The target is an FHA domain-containing protein from Russulales, possibly a single domain of it.

Target sequence: MMMGMVSVTTVNFVATKESAPFENKYMLLRNNAVLLGRQQATNSAAPVNGIFSLGSQKASDDVPVNVAHAEMYMDNGQVFIKDLGSRYGTWVDGVRIQRPTLLRDGSIVELGVPIQRSANTPATLEDEFLRPVSGVITIVK

Starting minibinder: QEFNFDLLKDPKELLDKKNRRFLRQDPELFLEMLEKLHDYYGRKIGRMDAEGREDDEEYRLDKAFVFNLARLIRYVLRKIQ

Backbone model:
Amino acid sequence: MMMGMVSVTTVNFVATKESAPFENKYMLLRNNAVLLGRQQATNSAAPVNGIFSLGSQKASDDVPVNVAHAEMYMDNGQVFIKDLGSRYGTWVDGVRIQRPTLLRDGSIVELGVPIQRSANTPATLEDEFLRPVSGVITIVK
Amino acid sequence: QEFNFDLLKDPKELLDKKNRRFLRQDPELFLEMLEKLHDYYGRKIGRMDAEGREDDEEYRLDKAFVFNLARLIRYVLRKIQ
Repeated sequence: MMMGMVSVTTVNFVATKESAPFENKYMLLRNNAVLLGRQQATNSAAPVNGIFSLGSQKASDDVPVNVAHAEMYMDNGQVFIKDLGSRYGTWVDGVRIQRPTLLRDGSIVELGVPIQRSANTPATLEDEFLRPVSGVITIVK
Repeated sequence: QEFNFDLLKDPKELLDKKNRRFLRQDPELFLEMLEKLHDYYGRKIGRMDAEGREDDEEYRLDKAFVFNLARLIRYVLRKIQ
């Protein structure tokens, strides 16, 4: 007996006020993980689902979010997130995750942490992009 | 819950005769097409969120379409499983 039903869900990721600006995501989860991360500067294609195009800041290594930061996937009808070795961590409801973590409707996910501007921070990097990518999860079944 | 008569459209009504034939001949390619369409419209409504267009009729129709696409994909997966 295997209850491995094929399942599909949509996960909405809506920016919190504490976030670096990004366009809200409406991500389909089926049989492949969705990579969460910032778009690489060398990639001029329209970003795929889960990639955060941070405008002119997408090339900066000084932002909190990594190119390959986390991945979101579905297992047995439940939605999980795992960190991919990010510099500043992946956080669910204020707790840094150390292992694949179940997401619930209303979970707050943060990719990174707020970064303080220093002498080494490029002057062209706007303060709002020193904030993490932060959003509220809605799971639409 | 006022979205709901528009969002509850039967997913089968999104399949015309041509698309049913396509599904029979190459179901994985058909699914890939539906997933790309979902991604396109999902990104479109995300842009409309950023533009403050949540009250636009186009926005509401696109959100309903994205919801129905996910349901259609689920329906198609059941038929080929």

All structures and binding changes described here are computational predictions, not measurements.

## Mutant 1: Glu35Ala

Glu35, in the binder's third helix, rests against the target's Leu28 and Arg30 and forms a salt bridge with that arginine. It seems that Glu35Ala, placed in the starting design, is very unfavorable to predicted binding. The mutant cannot be positioned reliably on the target, probably because alanine has neither the charge to pair with Arg30 nor the length to cover Leu28.

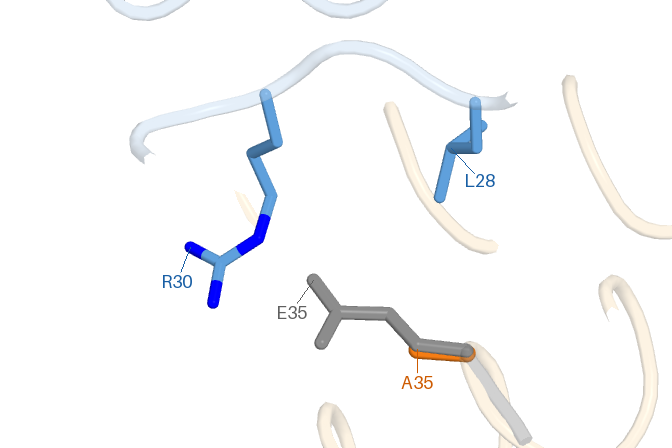
Glu35Ala overlaid on the earlier pose near target Leu28 and Arg30, with the old side chain gray, the new one orange and target residues blue. In every panel, a dashed line is a polar contact in that particular model; some don't hold up in repeat predictions, and the text doesn't count them.

## Mutant 2: Lys63Glu

Lys63, in the binder's fourth helix, only grazes the target's Tyr26. Modeling suggests that, upon Lys63Glu, the binder loses much of its affinity. No dependable complex emerges. So light a contact hardly explains this, though a long, positive side chain may suit the neighboring aromatic ring better than a shorter acid.

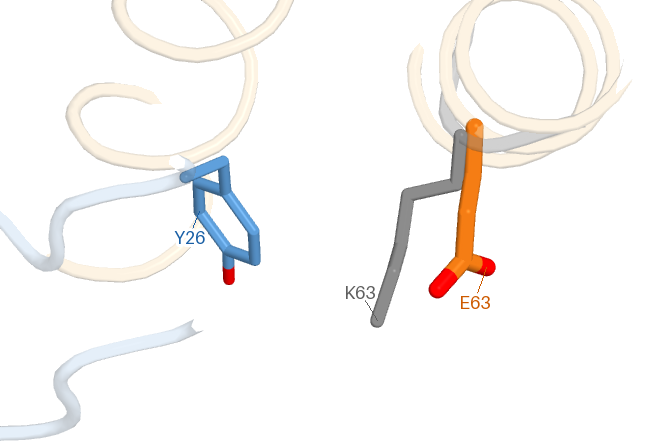
Lys63Glu overlaid on the earlier pose beside target Tyr26.

## Mutant 3: His38Met

The binder's His38, in helix three, lies against Leu28 on a target strand. I'd call His38Met a heavy loser for predicted binding. The docking becomes uncertain. Methionine ought to suit a leucine neighbor, so the site may depend on histidine's compact ring or its ability to hydrogen-bond.

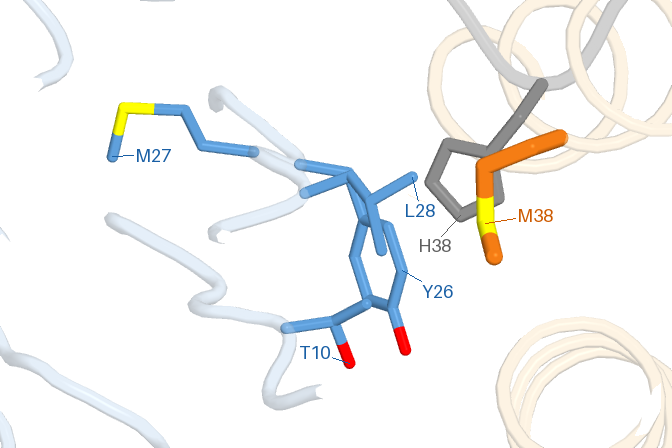
His38Met with target Thr10, Tyr26, Met27 and Leu28.

## Mutant 4: Arg47Tyr

Arg47, in the binder's third helix, makes glancing contact with Glu23 in a target loop. Against the best design so far, still the starting one, Arg47Tyr is predicted to be far weaker. Its placement is unresolved. Attraction between the arginine and the glutamate may matter, but the contact alone is too slight to account for the loss.

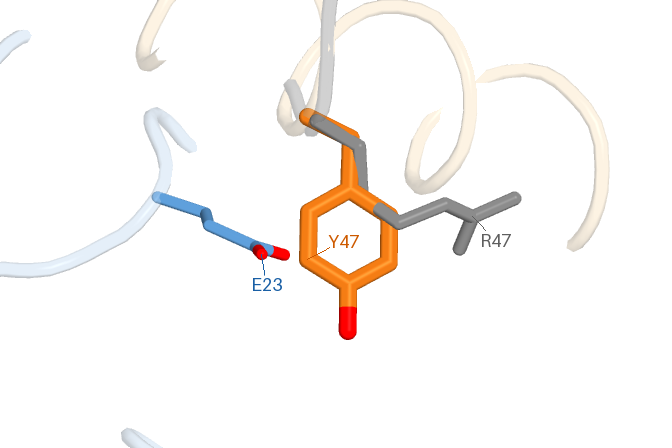
Arg47Tyr overlaid on the earlier pose near target Glu23.

## Mutant 5: Tyr59Thr

The binder's Tyr59, in helix four, brushes the target's Tyr26. It seems that Tyr59Thr is highly favorable to predicted binding, and it is carried forward. Threonine itself makes no consistent contact with the target. The gains appear elsewhere: the binder's Lys63 now leans on Tyr26, and its Phe67 reaches the target's Thr10 and Asn12. Removing a bulky ring plausibly lets the helix settle more closely against the target's strands.

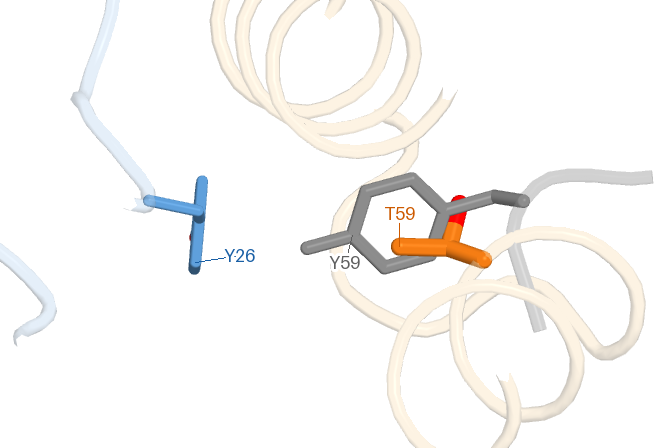
Tyr59Thr beside target Tyr26.

## Mutant 6: Ile45Leu

Ile45, in the binder's third helix, sits against the ring of the target's Tyr26. Modeling suggests that, upon Ile45Leu, the binder retains about the affinity of the Tyr59Thr design, and the substitution is not kept. Leucine makes the same contact. A nonpolar side chain of this size apparently serves with either branching pattern.

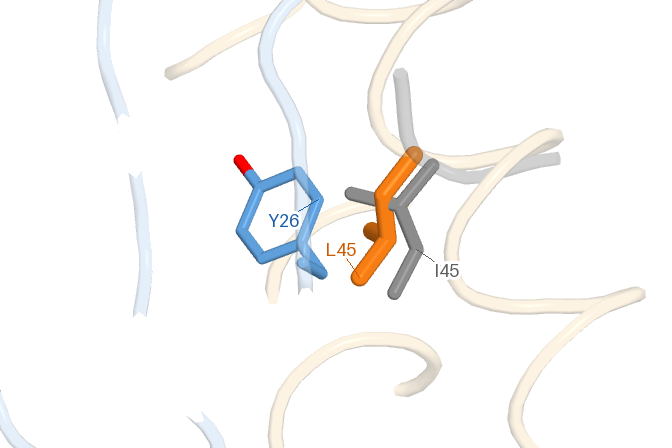
Ile45Leu beside target Tyr26.

## Mutant 7: Leu77Glu

Leu77, in the binder's fourth helix, nestles against the target's loop residues Val6 and Arg30. I'd call Leu77Glu a major loser for predicted binding. The model finds no trustworthy arrangement of the pair. Although a salt bridge to Arg30 looks tempting, leucine probably earns its place through nonpolar contact with the valine and the arginine's carbon chain.

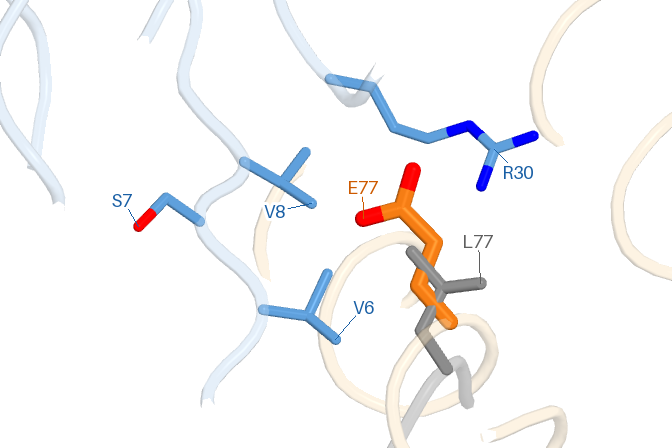
Leu77Glu overlaid on the earlier pose near target Val6, Ser7, Val8 and Arg30.

## Mutant 8: Ile45Glu

This mutant returns to the binder's Ile45 and its contact with the target's Tyr26. Compared with the best design so far, Ile45Glu is predicted to be much weaker. It has no well-defined binding mode. Since leucine is tolerated here, the likely problem is the carboxylate, which is costly to shield from water against an aromatic ring.

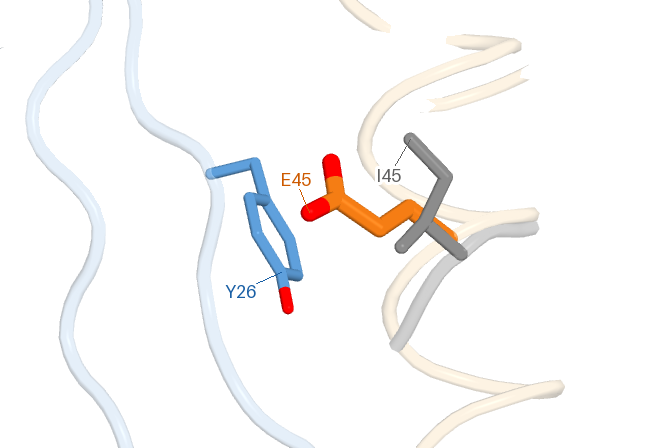
Ile45Glu overlaid on the earlier pose beside target Tyr26.

## Mutant 9: Asp39Asn

The binder's Asp39, in helix three, is in marginal contact with the target's Asn49. It seems that Asp39Asn is strongly unfavorable to predicted binding. The complex is no longer modeled with confidence. The substitution keeps the shape and removes the charge, so that charge may matter, but the contacts do not show why.

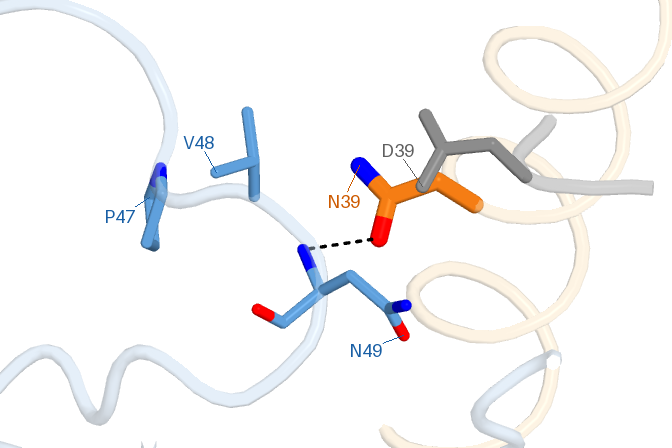
Asp39Asn near target Pro47, Val48 and Asn49.

## Mutant 10: His38Tyr

In the best design so far, the binder's His38 lies against the target's Thr10 and Leu28 and hydrogen-bonds to Thr10. Modeling suggests that, upon His38Tyr, affinity falls sharply. The binder's position is left in doubt. With methionine also disfavored, a ring alone or a nonpolar chain seems insufficient, and the site probably needs histidine's combination of modest size and well-placed nitrogens.

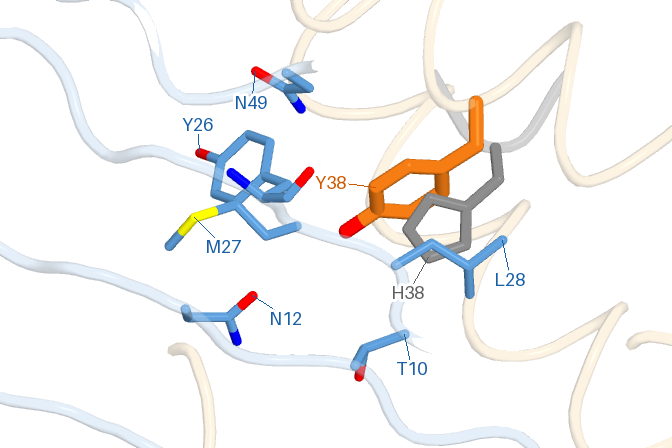
His38Tyr among target Thr10, Asn12, Tyr26, Met27, Leu28 and Asn49.

## Mutant 11: Leu77Gln

The binder's Leu77, which touches the target's Val6 and Arg30, now gives way to an uncharged polar residue. I'd call Leu77Gln a loser for predicted binding, by a wide margin. No reliable docking results. Glutamine fares as glutamate does, which points to lost hydrophobic contact more than to negative charge.

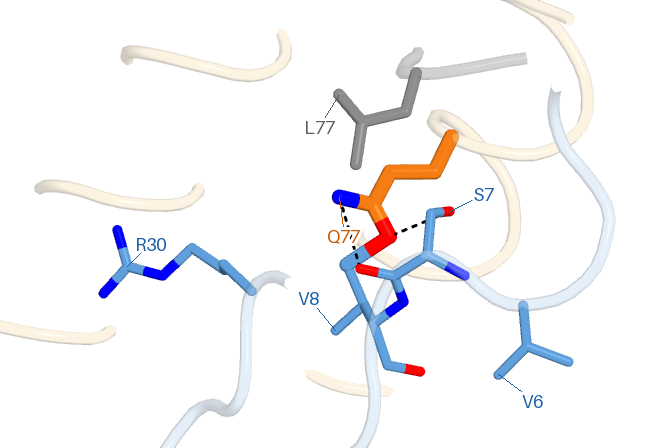
Leu77Gln near target Val6, Ser7, Val8 and Arg30.

## Mutant 12: Val66His

Val66, in the binder's fourth helix, just reaches Thr10 on a target strand. Set against the best design so far, Val66His is far weaker in the predictions. Its orientation on the target is uncertain. The faint original contact explains little, but a larger, polar ring may be hard to accommodate where a small nonpolar group sits.

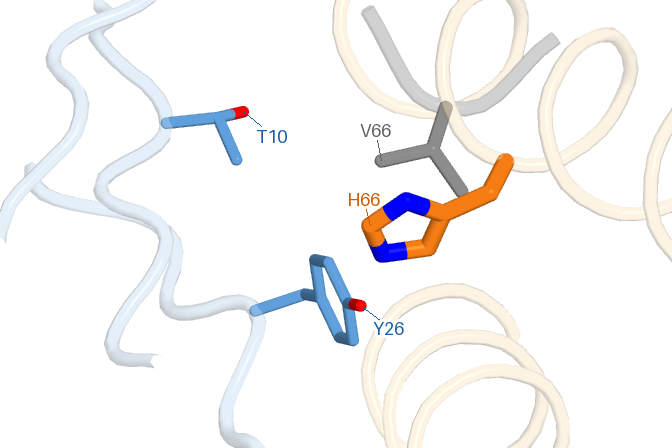
Val66His near target Thr10 and Tyr26.

## Mutant 13: Gly42Leu

The binder's Gly42, in helix three, skims the target's Tyr26. It seems that Gly42Leu is very unfavorable to predicted binding. The model cannot seat this mutant convincingly. Having no side chain, glycine may let the helix approach Tyr26 closely, whereas leucine would wedge the surfaces apart.

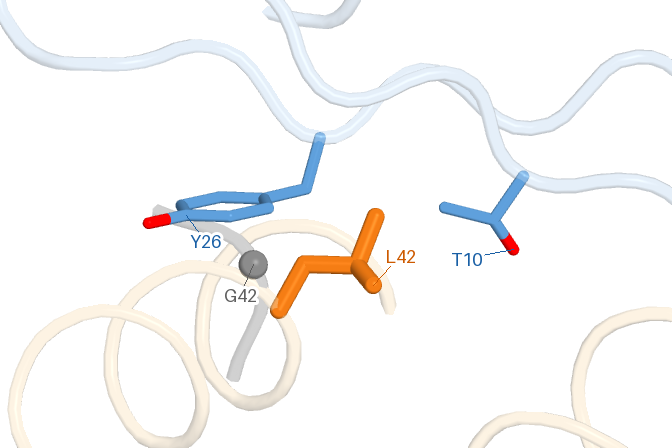
Gly42Leu near target Thr10 and Tyr26.

## Mutant 14: Arg71Glu

Arg71, in the binder's fourth helix, hydrogen-bonds to the backbone of Lys141, the last residue of the target chain shown. Modeling suggests that, upon Arg71Glu, the binder loses a great deal of affinity. No credible complex is obtained. Glutamate cannot donate a hydrogen bond as arginine does, and the carboxylate at the chain's end may also repel it.

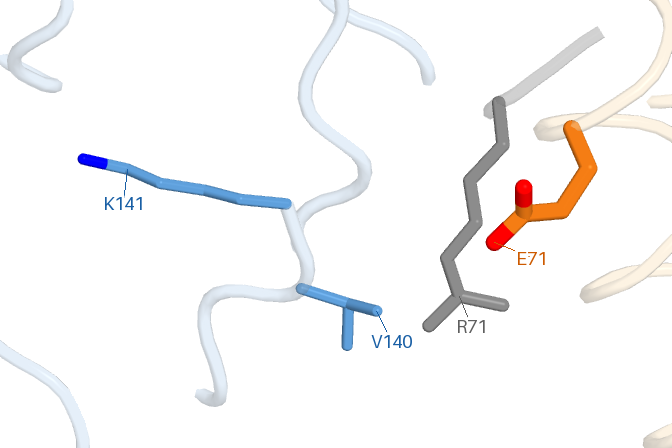
Arg71Glu near target Val140 and Lys141.

## Mutant 15: Phe67Lys

The binder's Phe67, in helix four, spans the target's strand residues Thr10, Asn12 and Val140. I'd call Phe67Lys a big loser for predicted binding. The interface becomes ill-defined. A thin, flexible, charged chain is probably a poor replacement for a broad ring that covers the threonine and valine together.

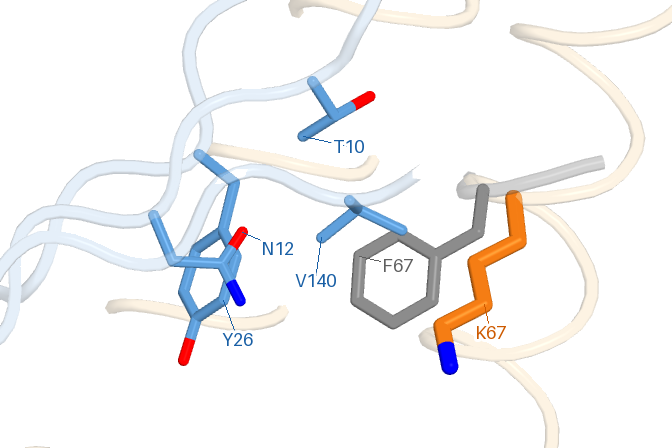
Phe67Lys overlaid on the earlier pose near target Thr10, Asn12, Tyr26 and Val140.

## Mutant 16: Lys63Asn

With Thr59 in place, the binder's Lys63 lies along the target's Tyr26. Relative to the best design so far, Lys63Asn is expected to bind much more weakly. It lacks a dependable placement. Asparagine and the earlier glutamate are both shorter than lysine and neither is positive, so reach, charge or both may be needed here.

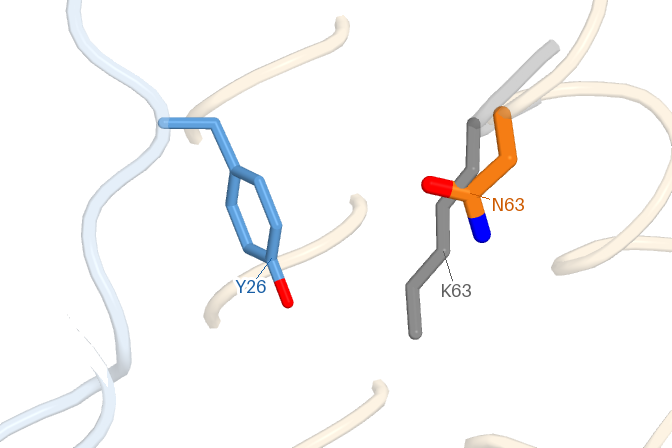
Lys63Asn overlaid on the earlier pose beside target Tyr26.

## Mutant 17: Val66Asn

The binder's Val66 has only a light touch on the target's Thr10. It seems that Val66Asn is highly unfavorable to predicted binding. The docking is again unreliable. Asparagine is close to valine in size, so bulk cannot explain both this result and the one with histidine. Their shared polarity is the likelier cause, perhaps through disturbed packing within the binder.

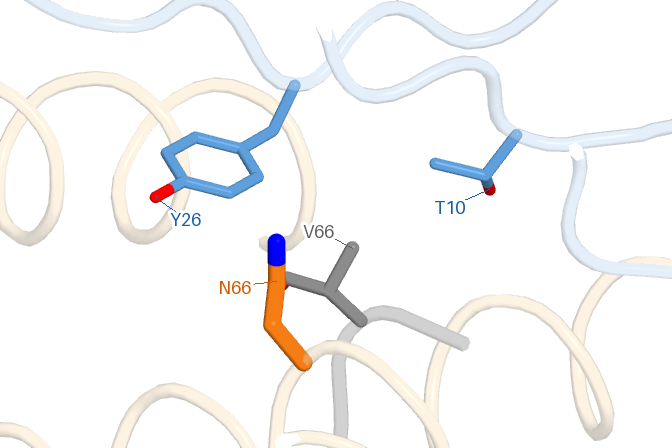
Val66Asn near target Thr10 and Tyr26.

## Mutant 18: Arg43Tyr

Arg43, in the binder's third helix, grazes Pro47 in a target loop. Modeling suggests that, upon Arg43Tyr, the binder gives up much of its affinity. No clear binding mode remains. The contacts offer no good explanation, although the substitution does remove both a positive charge and some flexibility.

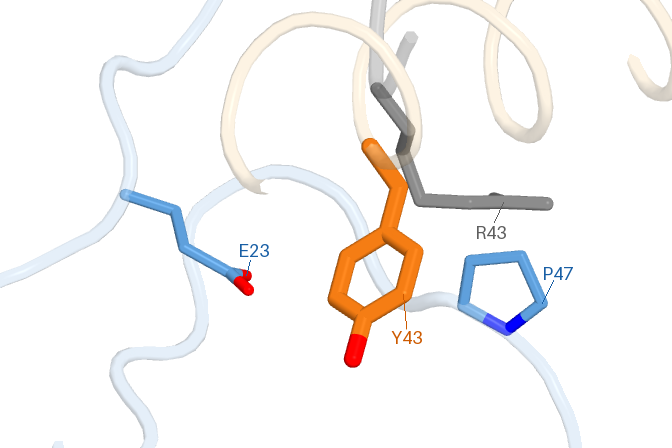
Arg43Tyr near target Glu23 and Pro47.

## Mutant 19: Phe67Tyr

Here the binder's Phe67, lying across the target's Thr10, Asn12 and Val140, acquires a hydroxyl. I'd call Phe67Tyr a winner for predicted binding, and it is kept. The ring still covers Thr10 and Val140, and the residue now hydrogen-bonds to Asn12. Elsewhere, the binder's Asp49 rests against the target's Asn24, a contact also seen in the starting design. Unlike lysine, tyrosine preserves the aromatic surface, and the added bond to a polar neighbor likely explains the gain.

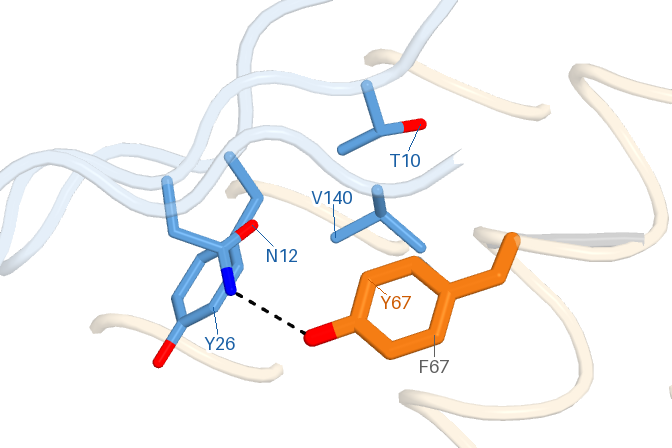
Phe67Tyr with target Thr10, Asn12, Tyr26 and Val140.

## The final design

The best design overall combines Tyr59Thr and Phe67Tyr. It has a confidently modeled interface and is predicted to bind far better than the starting design.

Final sequence: QEFNFDLLKDPKELLDKKNRRFLRQDPELFLEMLEKLHDYYGRKIGRMDAEGREDDEETRLDKAFVYNLARLIRYVLRKIQ

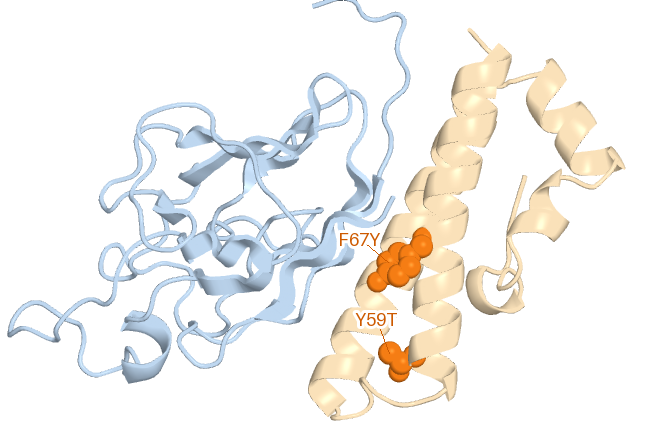
The whole final complex, with the target pale blue, the binder pale orange and the side chains at Tyr59Thr and Phe67Tyr as orange spheres.

## What this target wants

The predictions favor two binder helices laid across the target's strands and adjoining loops. On helix three, they favor Glu35 paired with the target's Arg30, and His38 bonded to Thr10 while touching Met27 and Leu28. Around the target's Tyr26, they favor isoleucine or leucine at binder position 45, glycine at 42, the long, positive Lys63, and threonine over tyrosine at 59.

On helix four, the favored choices are tyrosine at 67, covering the target's Thr10 and Val140 and bonding to Asn12, Arg71 reaching the backbone of Lys141, and nonpolar Leu77 against Val6 and Arg30. The binder's Asp49, Ile73, Arg74 and Arg78 also contribute to the modeled interface, at the target's Asn24 and Tyr26, Val8 and Leu28, Val8, and Val6 respectively, but their alternatives are untested.

The predictions disfavor the polar replacements tried at binder positions 45, 66 and 77, bulk at 42, lysine at 67, and charge reversal at 63 or 71. A light contact is no sign that a position is free to change: the substitutions at Asp39, Arg43 and Arg47 all carry large predicted losses that their contacts leave unexplained.